# Shaping a minibinder for a TGF-beta family protein

The target is a TGF-beta family profile domain-containing protein from Clupeocephala.

Target sequence: MNLFFMGLQKCPAGNGDRKGKGKNRQPKQSSRDCRVEKREMRVRDLGLGFDSDEIVLFKFCVGSCQSSRTNYDLALKALLENGSLPRRTARKVSGHPCCRPDRYEPVSFMDAQTTWRTIQSLSAASCMCMG

Starting minibinder: DDEEERYLERRARYLGRKYRRRGLSRAELRRKAREAVEVSLQQMLQRAPLGPDAQEAFRRRLMRRILAQ

Backbone model:
Amino acid sequence: MNLFFMGLQKCPAGNGDRKGKGKNRQPKQSSRDCRVEKREMRVRDLGLGFDSDEIVLFKFCVGSCQSSRTNYDLALKALLENGSLPRRTARKVSGHPCCRPDRYEPVSFMDAQTTWRTIQSLSAASCMCMG
Amino acid sequence: DDEEERYLERRARYLGRKYRRRGLSRAELRRKAREAVEVSLQQMLQRAPLGPDAQEAFRRRLMRRILAQ
Repeated sequence: MNLFFMGLQKCPAGNGDRKGKGKNRQPKQSSRDCRVEKREMRVRDLGLGFDSDEIVLFKFCVGSCQSSRTNYDLALKALLENGSLPRRTARKVSGHPCCRPDRYEPVSFMDAQTTWRTIQSLSAASCMCMG
Repeated sequence: DDEEERYLERRARYLGRKYRRRGLSRAELRRKAREAVEVSLQQMLQRAPLGPDAQEAFRRRLMRRILAQ
């Protein structure tokens, strides 16, 4: 159950890709790219205080931004690799952007009184590497 | 894309069964069904625009799904 909570506070460590140390890899077509995935969930299971067994389609972001190559990312990687940072500081560095929603969308469901309810900003409308 | 449309069709069938279990009059059932169709259409339009003919085709399809239950 706590796997989902791990992603809420900070970027997860890279995607669990099995890529070796090959250089100049350009895996733009990887299925682990930052993307929207969808799952059906009961409204009561959203943790938002609604008590309904209605099913919604929850959209969320999955993927890695470890291949980000901005000037910032490259400089930060060089700094981490040259060993000049204290170990405590280096462990706290976010080494790449996070895959997060850049736009949200509302979700509607029917409550127990057969009235339509709308949860604003629930689902990811699109995902991108941020940070 | 296809995933969301499939979900909305499953929800339409579920809502039709829910309305039938509540024993609504024919007029009330049709009113609830029209409401549900419009909510679902707005959900589709959030993702991409649809022309008027496509919107009407979607309305008719979902209405049939709800009322067939």

All effects on binding described here, like the structures behind them, are computed predictions rather than laboratory measurements.

## Helix 2 and the target's S108, T114 and W116

The first variant is Q43→K, at a binder glutamine with no lasting target contact. Predicted binding is much weaker, and the binder cannot be placed reliably. The contacts don't explain why, though the added charge may be unwelcome among its present neighbours. The starting design remains the template, the running best on which each variant is built.

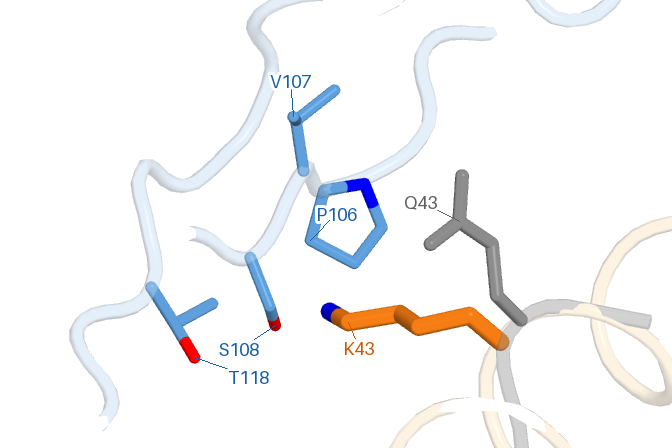
Q43→K overlaid on the template's pose, with the old side chain gray, the new one orange, and target P106, V107 and S108 blue. Each close-up shows one of several predicted models, with close polar atoms joined by dashes; some don't hold up in repeat predictions, and the text doesn't count them.

K32→S replaces a lysine that hydrogen bonds to the side chain and backbone of target T114. Predicted binding is about the same, and the mutation is not kept. Serine loses those bonds, but the binder shifts and its R22 bonds to T114 instead, which may help compensate.

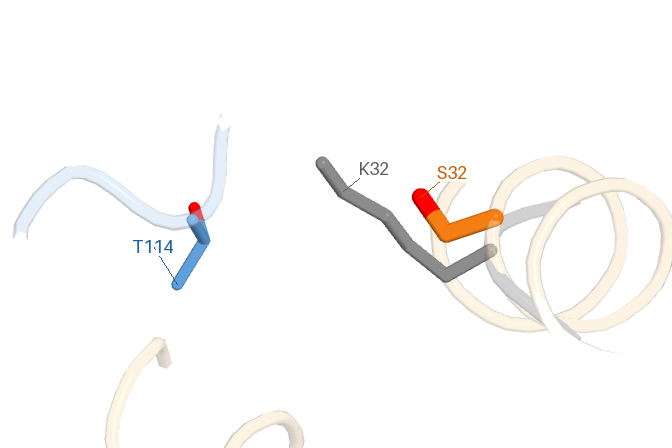
K32→S beside target T114.

V39→Q alters a valine resting against target W116. It is predicted to weaken binding. Glutamine still meets W116 and also reaches target S108, but a polar amide is probably a poorer partner for the tryptophan ring than valine's hydrocarbon.

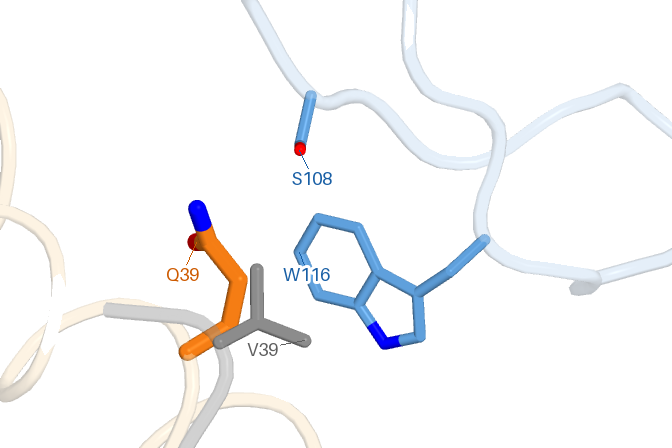
V39→Q with target S108 and W116.

The binder's A36 also lies against that tryptophan, and A36→V enlarges it. Predicted binding is weaker, with no dependable arrangement of the two chains. A branched side chain may need more room than this spot offers.

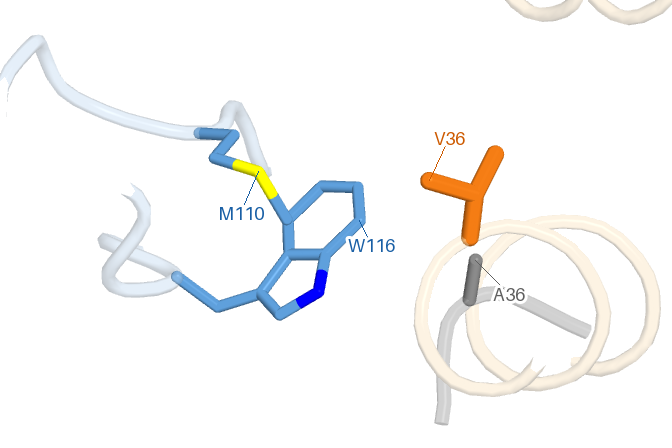
A36→V with target M110 and W116.

## Around the target's E54, M110 and T114

K18→M, on helix 1, removes a salt bridge to target E54. Predicted binding is stronger, and this variant becomes the template. Methionine settles against target M110, A112 and T114, while the binder shifts so that its R11 pairs with E54. The likely gain is new nonpolar packing, made without leaving the target's acid unpaired.

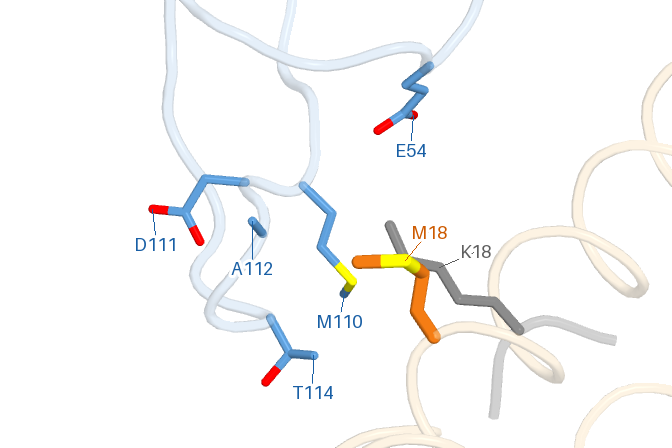
K18→M among target E54, M110, A112 and T114.

Next comes Y14→Q/L15→Y/V39→T. In the template, Y14 hydrogen bonds to target D53 and leans on E54, L15 touches target M110 and W116, and V39 also meets W116. The combination is predicted to weaken binding greatly. The binder moves and its Q14 loses contact, although Y15 and T39 keep their predecessors' partners and Y15 adds target E54. Losing the ring at 14 or bringing hydroxyls near W116 could each be responsible.

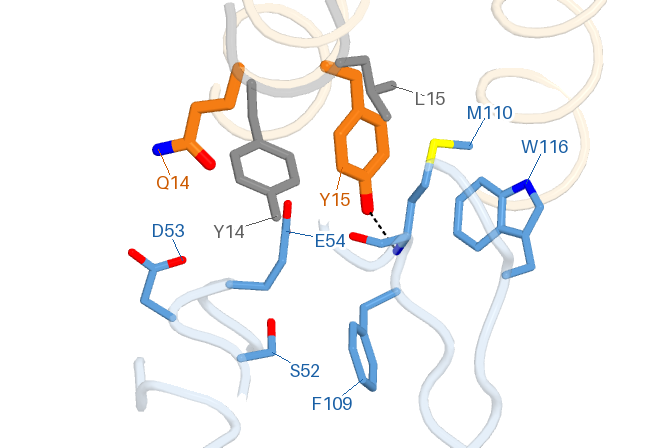
L15→Y and Y14→Q with target D53, E54, M110 and W116.

K32→S returns on the M18 template, where the lysine only grazes target T114. This time predicted binding is weaker. Serine again has no lasting partner, and the binder's Y14 trades its hydrogen bond with target D53 for one with the M110 backbone. These small changes don't clearly explain the loss.

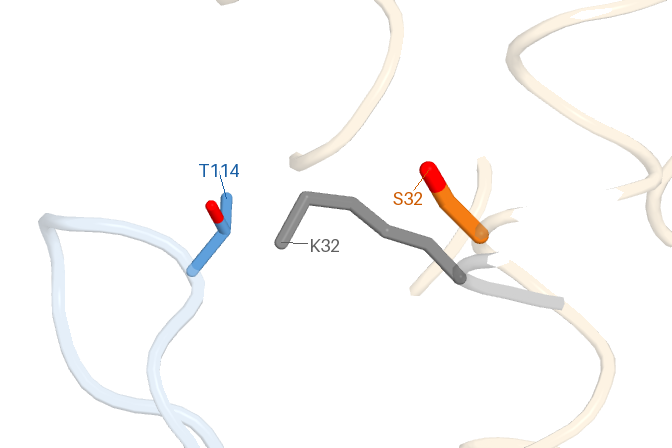
K32→S and target T114.

E3→L/R11→S/Y14→P replaces the binder's salt bridges to target K38 and E54, along with the tyrosine that contacts D53 and E54. Predicted binding weakens sharply, and no trustworthy complex emerges. Proline lacks the backbone NH that a helix relies on, so it is a natural suspect, but the lost charge pairs may matter too.

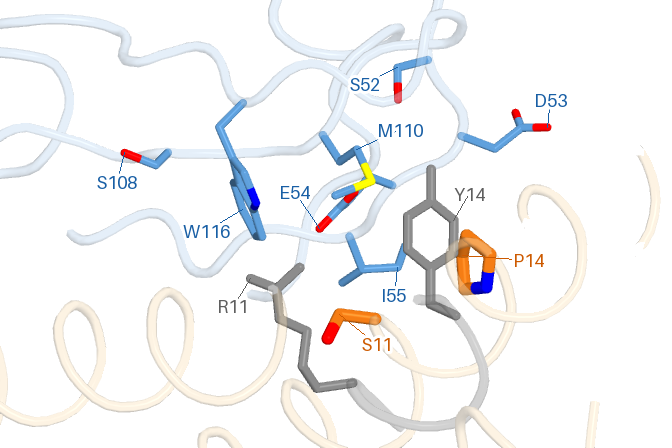
Y14→P and R11→S near target D53, E54 and W116.

L15→Y/Q46→H/R47→Q spans both helices. L15 sits against target M110 and W116, while Q46 touches target E105 and makes backbone hydrogen bonds with K59 and P106. R47 pairs with target E40, lies on L57 and has a backbone bond to K38. The variant's predicted binding is weaker. In a shifted pose, Y15 gains hydrogen bonds to target E54 and M110, but H46 makes only packing contacts and Q47 hardly reaches the target. The losses on helix 2 plausibly outweigh the gains.

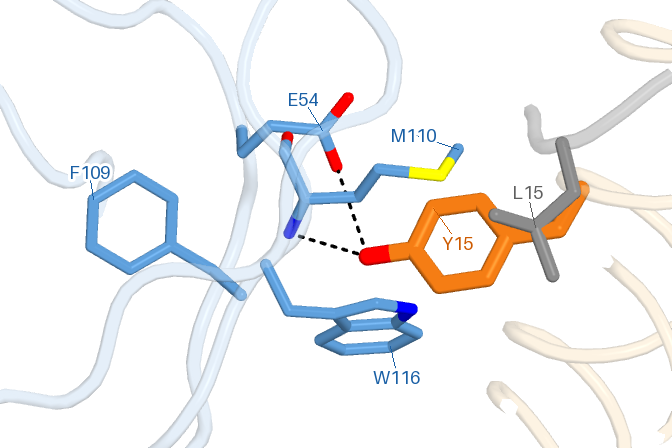
L15→Y with target E54, M110 and W116.

R11→Q/Y14→F/Q43→K changes the arginine paired with target E54, the tyrosine bonded to target D53, and a glutamine that skims target P106, V107 and S108. Predicted binding is much stronger, and all three mutations join M18 in the template. K43 now forms the salt bridge with E54 and hydrogen bonds to the S108 backbone. F14 lies against target E54 and M110, while Q11 makes only faint contact.

Q43→K was harmful alone in the starting design, so context matters. Perhaps removing R11 frees E54 for the lysine and spares it a positive neighbour, though no variant separates these contributions.

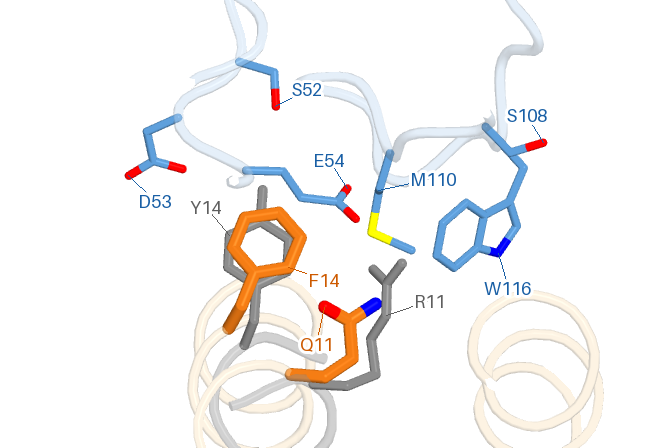
Y14→F and R11→Q with target D53, E54, M110 and W116.

## The target's W116 and the strands bearing E40 and K59

K32→S/E35→D/V39→A shortens three binder side chains: K32 brushes target T114, and E35 and V39 rest on target W116. The result is far weaker predicted binding. A39 still meets the ring, but D35 scarcely does, S32 has no steady partner, and the binder's L15 loses its W116 contact. Thinner cover over the tryptophan is a likely cause.

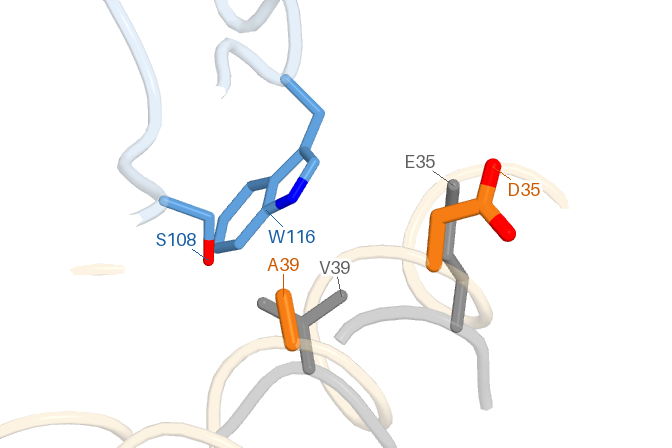
V39→A and E35→D with target S108 and W116.

In R10→H/A36→M/V39→L, the original arginine pairs with target E40 and touches I55, and the other two residues contact target W116. Together the mutations are predicted to weaken binding severely, leaving the binder's position uncertain. Histidine, shorter and mostly neutral, is unlikely to preserve the salt bridge, and methionine may overcrowd position 36.

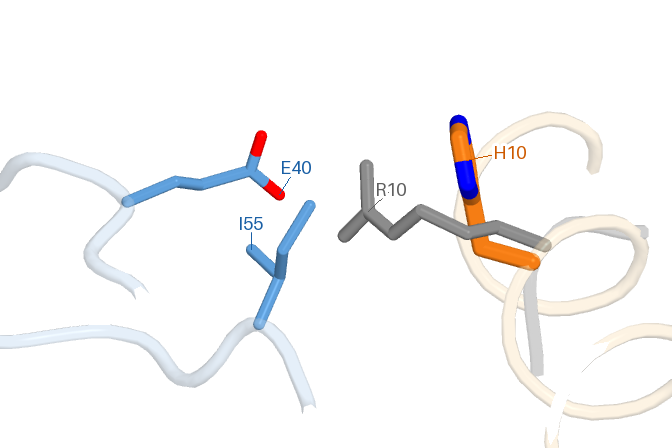
R10→H overlaid on the template's pose, with target E40 and I55.

Q46→R changes only the glutamine that touches target E105 and makes backbone hydrogen bonds with K59 and P106. Predicted binding is much weaker. There is no reliable pose to inspect, but arginine may be too long for this site, or be repelled by K59 despite the acidic E105 nearby.

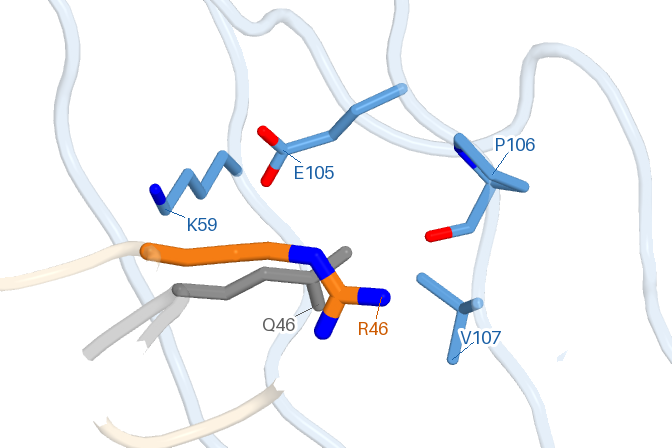
Q46→R overlaid on the template's pose, with target K59, E105 and P106.

K32→F puts an aromatic ring where lysine lightly touches target T114. Predicted binding is essentially unchanged, so the template keeps its lysine. Phenylalanine finds no lasting contact, which suggests that this position is too peripheral for extra hydrophobic surface to help.

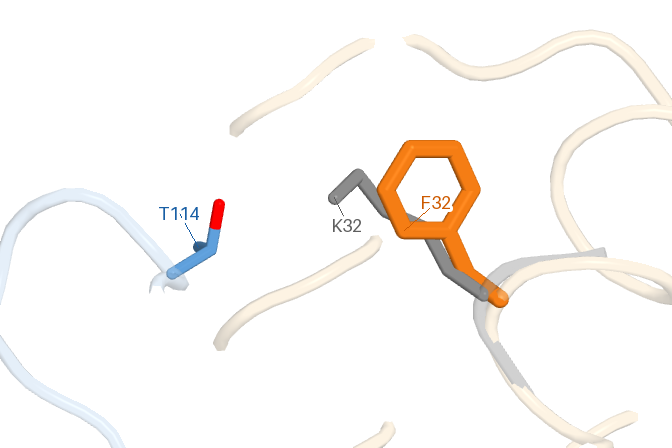
K32→F beside target T114.

L15→Y/E35→M/R47→K alters two binder residues that lie on target W116, plus the arginine that engages target K38, E40 and L57. Binding is predicted to be far weaker, and the complex is too uncertain to read. Every variant containing Y15 has lost ground, hinting that tyrosine is too bulky or polar there, but it has always come with other mutations.

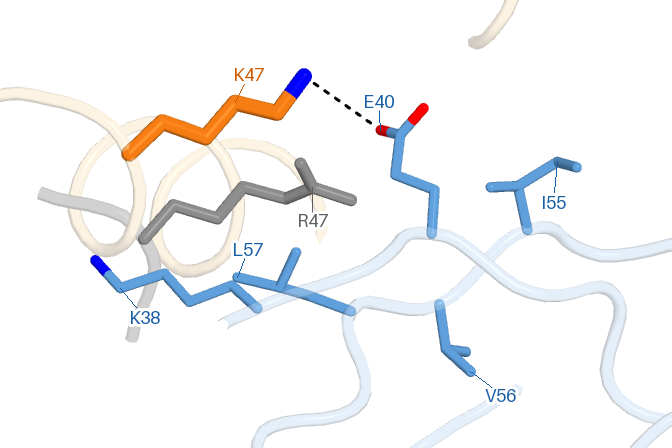
R47→K with target K38, E40 and L57.

E3→Q/R22→Y/R47→M removes three binder charges. E3 just reaches target K38, R22 hydrogen bonds to target Q113 and T114, and R47 pairs with target E40. This set is predicted to weaken binding. M47 keeps the contacts with K38 and L57 but loses the salt bridge. Y22 touches T114 and bonds to the target's A112 backbone instead, and Q3 has no steady partner. The arginines' lost polar contacts probably account for the cost.

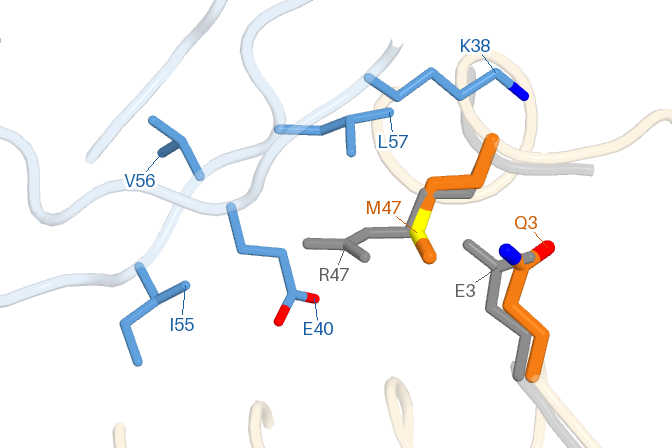
R47→M and E3→Q with target K38, E40 and L57.

V39→L, now on its own, lengthens the side chain lying on target W116. Predicted binding holds about level, and valine stays in the template. Leucine keeps the tryptophan contact, so a slightly larger aliphatic group seems to fit. That points to R10→H, A36→M or their combination with leucine as the trouble in the earlier triple variant.

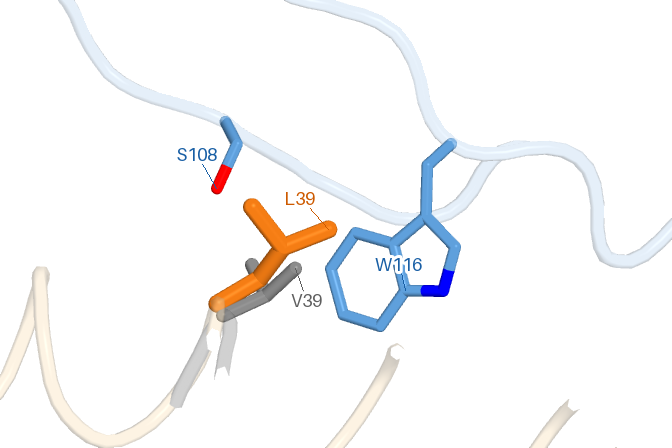
V39→L with target S108 and W116.

L15→V/Y19→Q/V39→Y reworks the hydrophobic face, where L15 touches target M110 and W116, Y19 touches target M110 and T114, and V39 meets W116. Predicted binding is much weaker, with no convincing placement of the binder. The first two mutations may strip packing from M110, while tyrosine may be too large at 39.

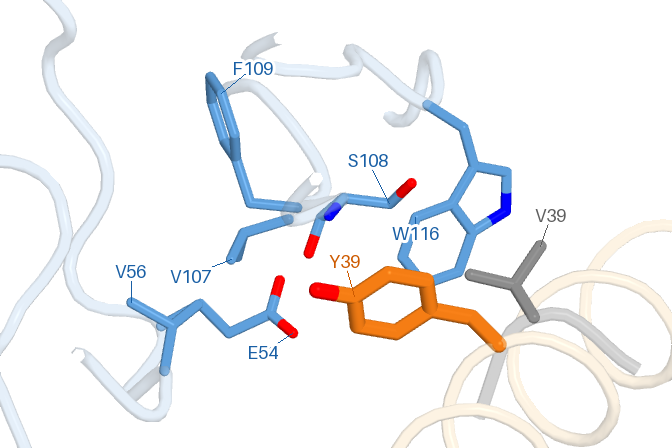
V39→Y overlaid on the template's pose, with target E54, S108 and W116.

## The whole interface

The best design overall carries R11→Q/Y14→F/K18→M/Q43→K. Its predicted binding is much stronger than the starting design's, and its interface is modelled with confidence.

Final sequence: DDEEERYLERQARFLGRMYRRRGLSRAELRRKAREAVEVSLQKMLQRAPLGPDAQEAFRRRLMRRILAQ

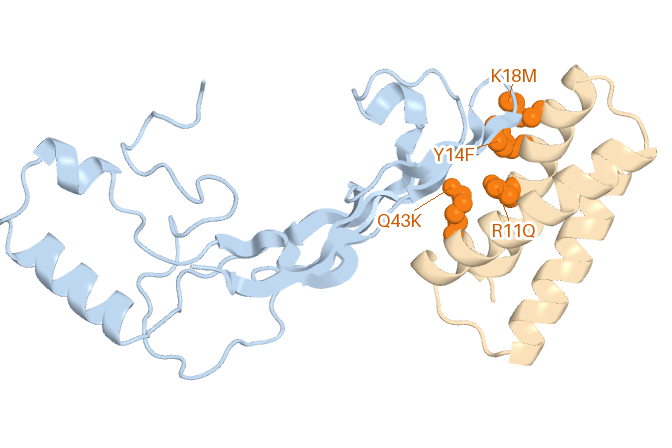
The final complex, with the target pale blue, the binder pale orange, and side chains that differ from the start as orange spheres.

The predictions favor a binder that covers the target's M110 and W116 with closely fitting, mostly nonpolar side chains. The binder's F14, L15, M18 and Y19 gather around M110, and methionine in place of lysine at 18 is the one gain traced to a single mutation. L15, E35, A36 and V39 cover W116. Alanine is preferred to valine at 36, while 39 does better with valine or leucine than with glutamine.

Around that patch, the predictions favor specific polar partners. The binder's R10 and R47 pair with target E40, R22 bonds to target Q113 and T114, and Q46 fits beside target K59, E105 and P106. Lysine at 43 pairs with target E54, but it is favored only as part of the set with Q11, F14 and M18. Position 32 offers no gain from serine or phenylalanine.

The clearest changes to avoid are arginine at 46, valine at 36, glutamine at 39, and lysine at 43 on its own. With less certainty, since they came in groups, the predictions also disfavor proline within helix 1, tyrosine at 15 or 39, trimming the side chains around W116, and replacing the arginines that face E40.